# Side-chain changes in a minibinder against a bacterial DUF4160 protein

The binder covers a largely helical surface of a bacterial DUF4160 domain-containing protein. Leucines, an exposed phenylalanine and a few very small residues make the middle mostly nonpolar, while a short strand and nearby loops offer backbone groups and charges at the edges.

Target sequence: MKYLLCHICYYIKCKEIEIKEVKDMPEICRFRGIIISINWNDHNPPHFRATYSDYEVSVDILNLEVRDGKFPNLQLKMLLGWAAFHQIELLENWELARENKTLFKIEPLR

Starting binder, 82 residues: ESFAEKLRRLAKKRLKYGKIALSFMYPKKLAKRFGKILERKLKKRVKEILAKEPKTKKERKEAIRALFRAFREILKELKRMA

Predicted structure:
Amino acid sequence: MKYLLCHICYYIKCKEIEIKEVKDMPEICRFRGIIISINWNDHNPPHFRATYSDYEVSVDILNLEVRDGKFPNLQLKMLLGWAAFHQIELLENWELARENKTLFKIEPLR
Amino acid sequence: ESFAEKLRRLAKKRLKYGKIALSFMYPKKLAKRFGKILERKLKKRVKEILAKEPKTKKERKEAIRALFRAFREILKELKRMA
Repeated sequence: MKYLLCHICYYIKCKEIEIKEVKDMPEICRFRGIIISINWNDHNPPHFRATYSDYEVSVDILNLEVRDGKFPNLQLKMLLGWAAFHQIELLENWELARENKTLFKIEPLR
Repeated sequence: ESFAEKLRRLAKKRLKYGKIALSFMYPKKLAKRFGKILERKLKKRVKEILAKEPKTKKERKEAIRALFRAFREILKELKRMA
């Protein structure tokens, strides 16, 4: 991809490498080099994905735990602290994403 | 693990990451003060929830939701105080 569409315009630029499906993951927040997104219609339990530099992590929203991937310690602390503060908004966006509805941006960590 | 132990464990995790979030959002002295307020209010709420002795699956699910709401409301209160 990896994945395509609305739609295709969203994440197309991987063209030089892209021969496979591209996954569209809407960005819901960005701060201090951390980019946070929630995948459409994904499997429970509720989770979000985040990137920082070349690192990527998946985080369980309810348990505030890393599900998969790795982040540097400082960025992970900032991410989990932010997630704890915005846990309700994260769950709201999760439900919207499962219904393929427009997500809303969440306030970044200062 | 008893339900009381589970609820306290969930609260402890919220307290941990709540204090971390406060340290990034506010100056050191204010963040420390807010962390103490968060700890006191959250522990009080956990005691109140457990005093209701939730026993059924439905009651225990509602107790966990009440914990999450209390945590959010305490953090919103602290934000208004800043």

Helix 1 of the binder runs from target residues L62 to E65, across L80 and G81, to L74 and M78. Helix 3 lies against the target's A84, F85 and I88 and forms salt bridges with its E89 and E107. All structures here are models, and every effect on binding is a computed estimate that no experiment has checked. Each round is made from and compared with the working design, the best variant up to that point.

## Round 1: Y17V/F24V

Y17V/F24V, in helix 1, is predicted to be severely damaging. In the starting binder, Y17 rests on target L64 and L80, and F24 sits among target L74, K77, M78 and L109. Valine probably reaches neither patch well, and its branched side chain is a poor helix former. The variant cannot be placed reliably on the target, however, and neither change can be blamed alone.

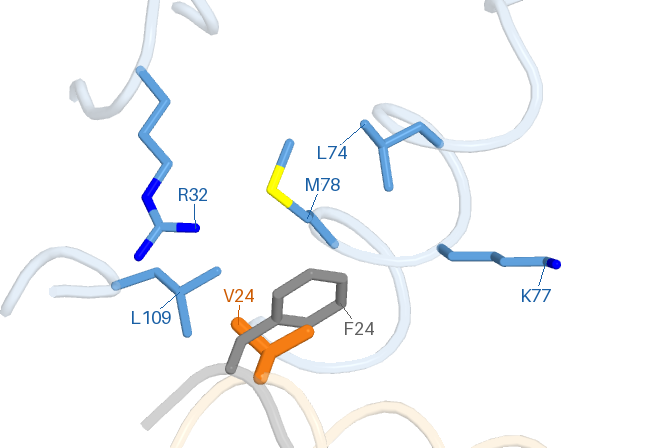
F24V beside target R32, L74, K77, M78 and L109, with the old side chain gray, the new one orange and target residues blue. Dashes in these pictures mark polar contacts in a single prediction; some don't hold up in repeat predictions, and the text doesn't count them.

## Round 2: K13M

K13M is computed to be unfavorable. This helix 1 lysine lies along target L64, hydrogen bonds to the backbone of N63 and pairs with E65. The model gives no dependable placement for the variant, but methionine could supply only the nonpolar contact, which suggests that the charged tip matters.

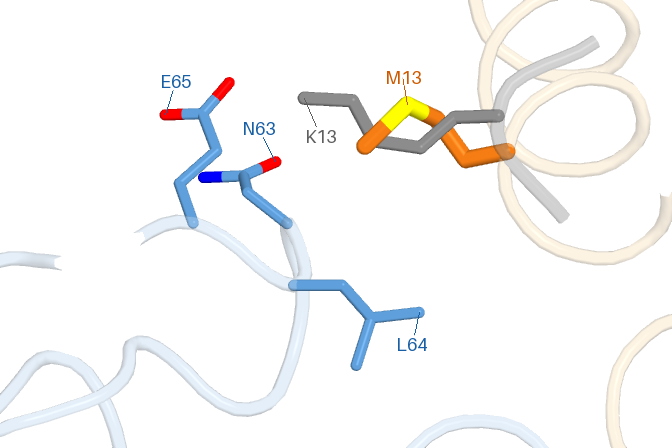
K13M with target N63, L64 and E65.

## Round 3: L75M

In helix 3, L75M is predicted to be damaging. The leucine leans on target F85. With the more flexible methionine the binding arrangement is uncertain, so there are no new contacts to explain the result.

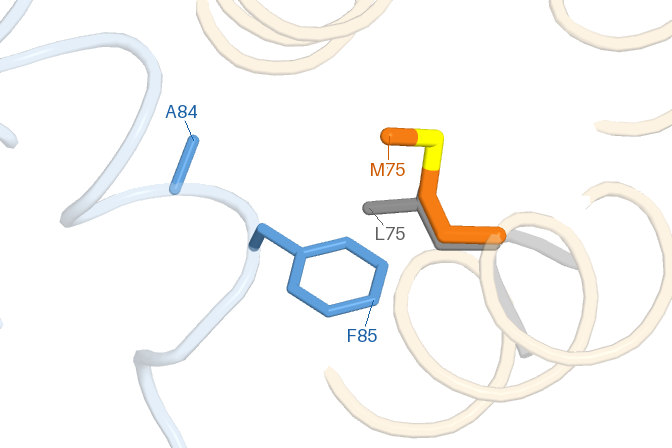
L75M next to target A84 and F85.

## Round 4: L75H

L75H is predicted to be strongly advantageous and enters the working design. Histidine meets target F85 as leucine did, but now binder A21 and L22 also close on that ring, and binder K13 adds a hydrogen bond to the backbone of target L64. In exchange, binder Y17 and F24 let go of target L64 and L109, respectively. A compact, partly polar ring may allow both helices to settle better around F85.

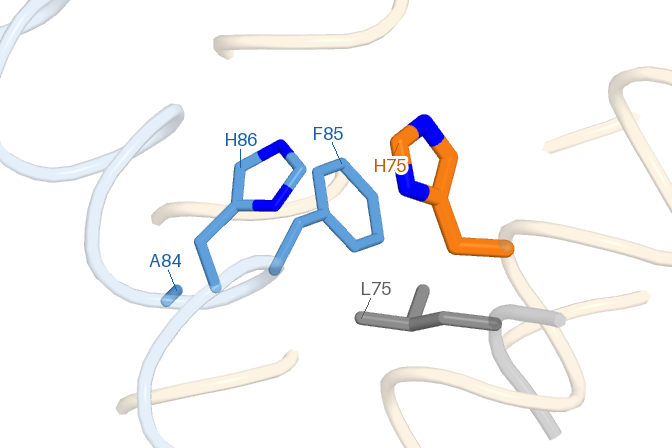
L75H with target A84, F85 and H86.

## Round 5: F24W

Back in helix 1, F24W is computed to be unfavorable. Tryptophan keeps the contacts with target L74 and M78, but its backbone no longer hydrogen bonds to target R32. Binder K13 also loses its bond to target L64, and L38 of binder helix 2 leaves target F85. The larger ring may nudge the binder out of position without reaching any new partner.

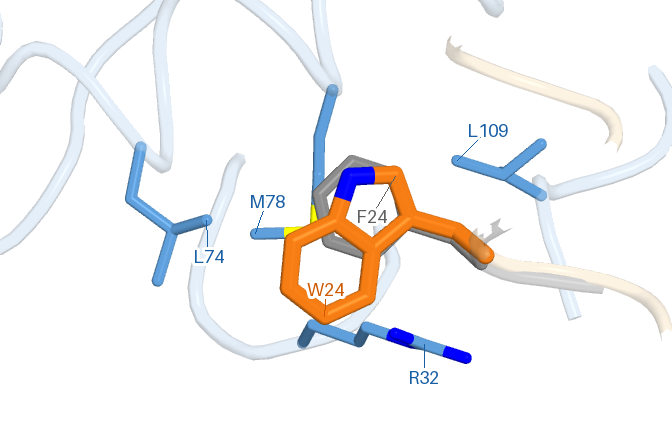
F24W among target R32, L74, M78 and L109.

## Round 6: F68L

F68L is predicted to be tolerated, with no gain to carry forward. From helix 3, the phenylalanine spans target L62, Q87, I88 and L91, whereas leucine reaches only Q87 and I88. The ring's extra reach seems dispensable.

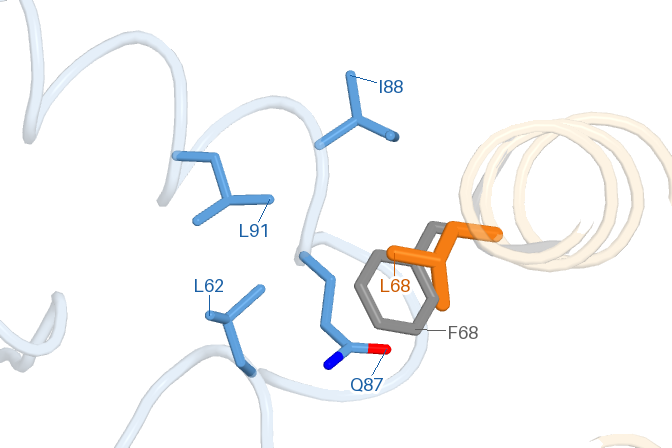
F68L facing target L62, Q87, I88 and L91.

## Round 7: R69Y

R69Y is computed to be neutral, so the arginine stays. Either side chain extends from helix 3 to lie against target I88, a contact that apparently needs no positive charge.

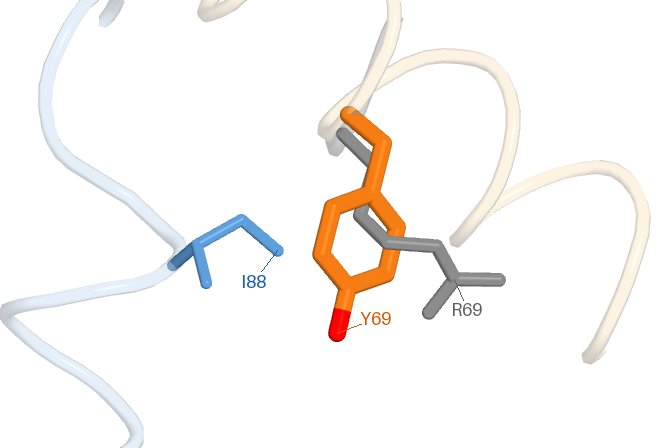
R69Y beside target I88.

## Round 8: F71Y

The helix 3 change F71Y is predicted to be damaging. Both rings cover target A84 and F85. Binder M25 gains contact with F85 while L38 loses it, binder F68 parts from target L91, and the bond from binder K13 to target L64 goes. The added hydroxyl is probably hard to accommodate in this nonpolar spot.

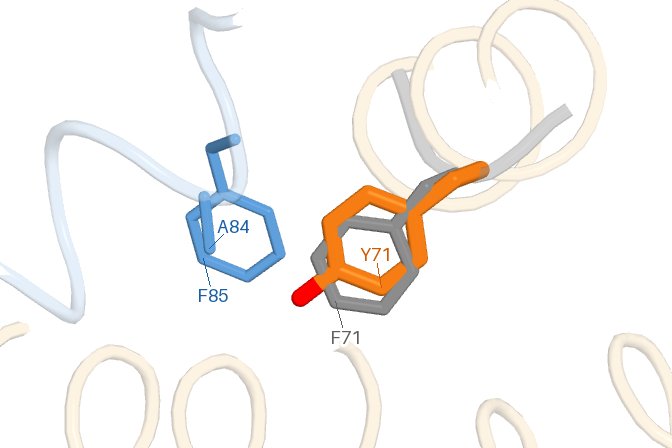
F71Y over target A84 and F85.

## Round 9: K79E

The charge reversal K79E is predicted to be tolerated, leaving the working design as it is. Near the end of helix 3, lysine forms a salt bridge with target E107, while glutamate finds no lasting partner. Peripheral ion pairs compete with water and often contribute little, as may be the case here.

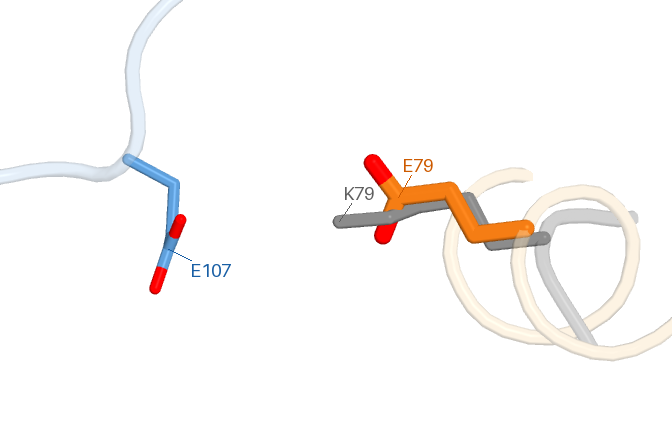
K79E near target E107.

## Round 10: F68K

F68K is computed to be unfavorable. Lysine keeps target Q87 but gives up L62, I88 and L91. Binder K13 and R14 also lose their bonds to the target backbone at L64 and L62, and binder L38 slips off target F85. Since leucine is tolerated here, the likely problem is the charge or the missing nonpolar contact with I88.

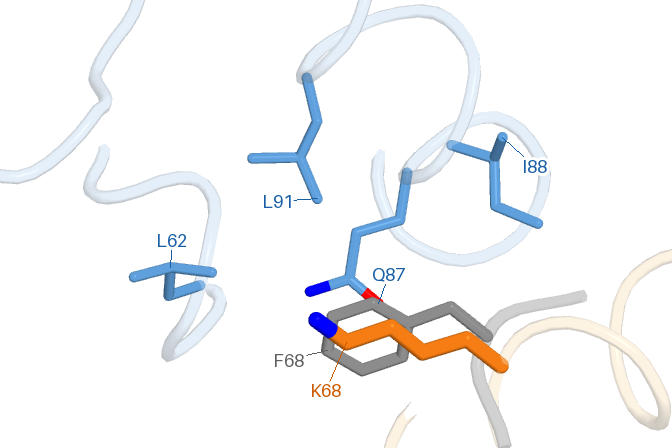
F68K with target L62, Q87, I88 and L91.

## Round 11: H75F

H75F is predicted to be damaging. Phenylalanine still touches target F85, but binder L38 no longer does, and the bond between binder K13 and target L64 disappears. An aromatic ring alone seems insufficient. Taken with leucine and methionine, this points to histidine's particular size or polarity.

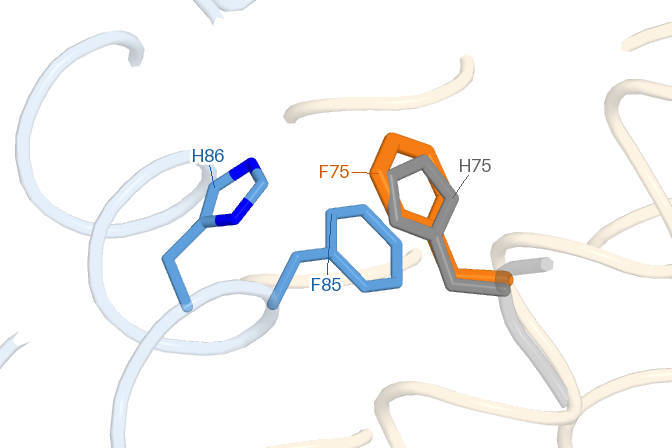
H75F against target F85 and H86.

## Round 12: G18W

G18W, in helix 1, is computed to be highly unfavorable. Glycine only grazes target F85, whereas tryptophan presses on A84 and F85 and hydrogen bonds to the A84 backbone. Binder R14, F24 and M25 gain contacts too, but the hydrogen bonds to target L64 and R32 are lost, as is binder L38's contact with F85. The bulky ring probably wedges into a place where the helix needs to lie close, at a cost the added contacts cannot repay.

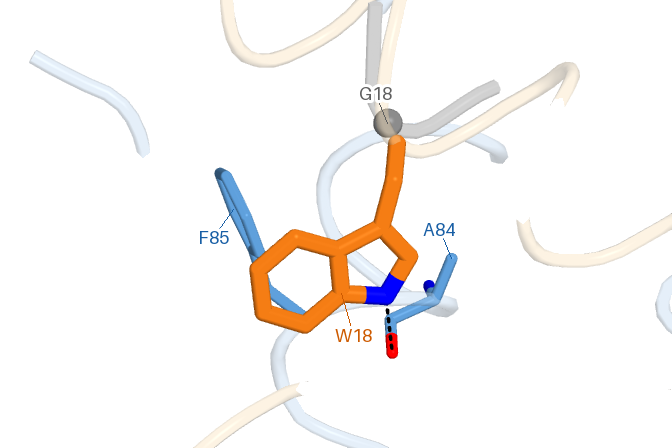
G18W beside target A84 and F85.

## Round 13: R14A/F68V

Together, R14A/F68V is predicted to be advantageous, and both changes are kept. The arginine lies on target L64 and hydrogen bonds to Q87 and the L62 backbone, while alanine hardly reaches the surface. Valine, like leucine earlier, retains target Q87 and I88.

Along helix 1, binder R9 now hydrogen bonds to target N63, binder L10 rests against that same residue, and binder Y17 regains target L64. Smaller side chains may let this end of the binder sit closer, though the credit cannot be divided between them. Binder K13 loses its bond to the L64 backbone here too, so that loss alone is unlikely to explain the earlier setbacks.

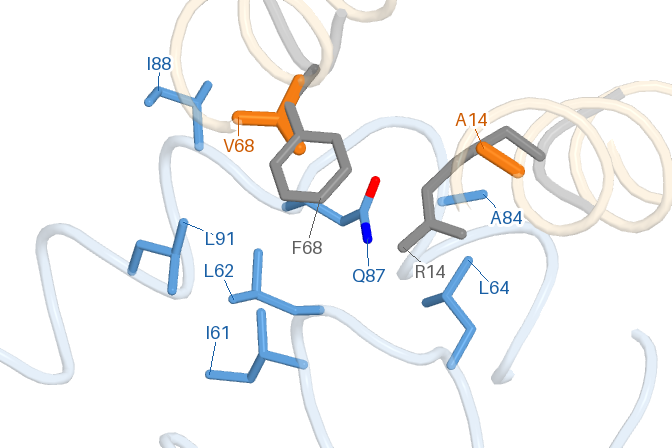
R14A/F68V with target I61, L62, L64, A84, Q87, I88 and L91.

## Round 14: F71M

F71M is computed to be favorable and joins the working design. Methionine covers target A84 and F85 as the ring did, while neighboring binder R72 shifts its packing from target E89 to H86. The contacts explain little, but alongside the tyrosine result they suggest that a slimmer, flexible, nonpolar side chain fits better.

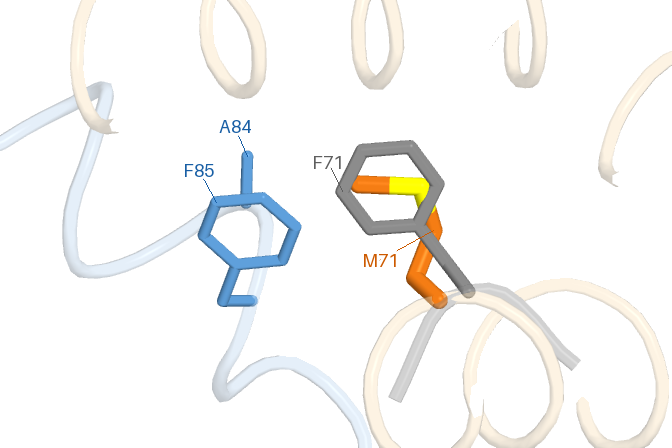
F71M over target A84 and F85.

## Round 15: R65L

R65L is predicted to be tolerated but is not retained. This helix 3 arginine only brushes target I88, L91 and E92, and leucine is similarly marginal at I88 and L91. The position probably lies too far out for the swap to matter.

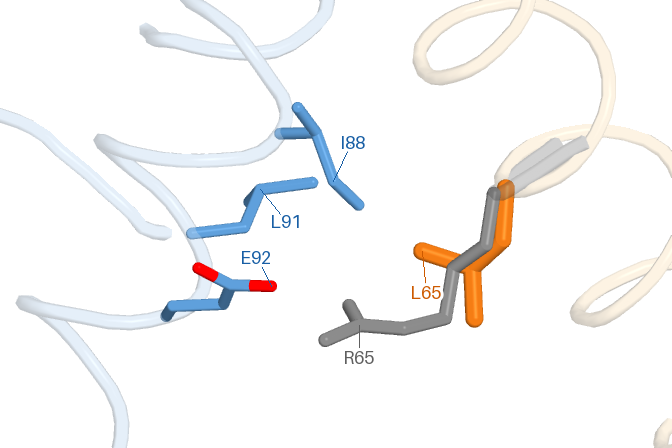
R65L near target I88, L91 and E92.

## Round 16: R72H

R72H is computed to make no appreciable difference, and arginine remains. It lies against target H86 and I88 and forms salt bridges with E89 and E107. Histidine keeps I88 and both touches and hydrogen bonds to E89, which may offset the lost ion pairs.

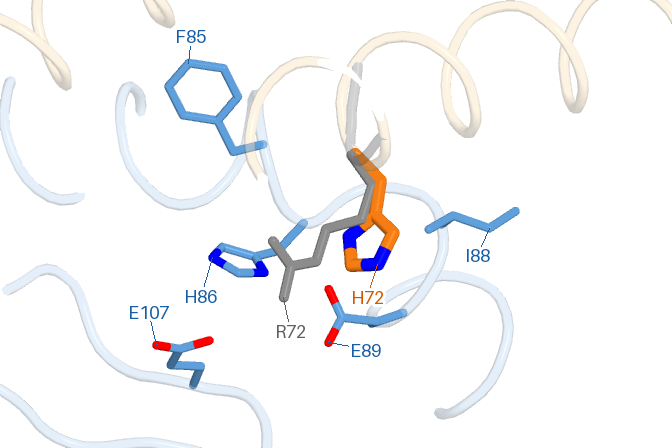
R72H among target F85, H86, I88, E89 and E107.

## The resulting design: R14A/F68V/F71M/L75H

The best design overall comes from round 14. It is predicted to be far more favorable than the start, and its interface is modeled with confidence.

Final sequence: ESFAEKLRRLAKKALKYGKIALSFMYPKKLAKRFGKILERKLKKRVKEILAKEPKTKKERKEAIRALVRAMREIHKELKRMA

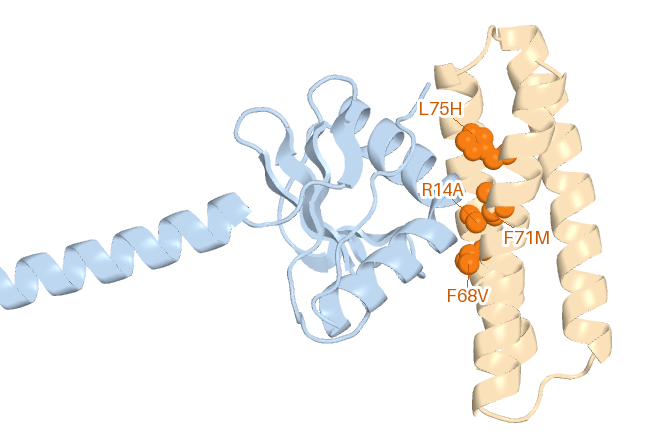
The whole final complex, with the target pale blue, the binder pale orange and the side chains of R14A/F68V/F71M/L75H as orange spheres.

## What this target wants from a binder

The predictions favor a close fit around target F85, supplied by binder A21, L22, L38, M71 and H75. Of the residues tried, histidine does best at 75 and methionine at 71, and glycine is much preferred to tryptophan at 18. Along helix 1, they favor lysine at 13 for target N63 and E65, and keeping the aromatic pair Y17 and F24 on the target's nonpolar patches. Position 68 suits a nonpolar side chain against target I88, with valine favored in combination with alanine at 14.

Binder positions 65, 69, 72 and 79 appear more forgiving, even where a salt bridge is lost. The models argue against tryptophan at 18 or 24, shrinking 17 and 24 together, methionine at 13, lysine at 68, tyrosine at 71 and the purely nonpolar side chains tried at 75.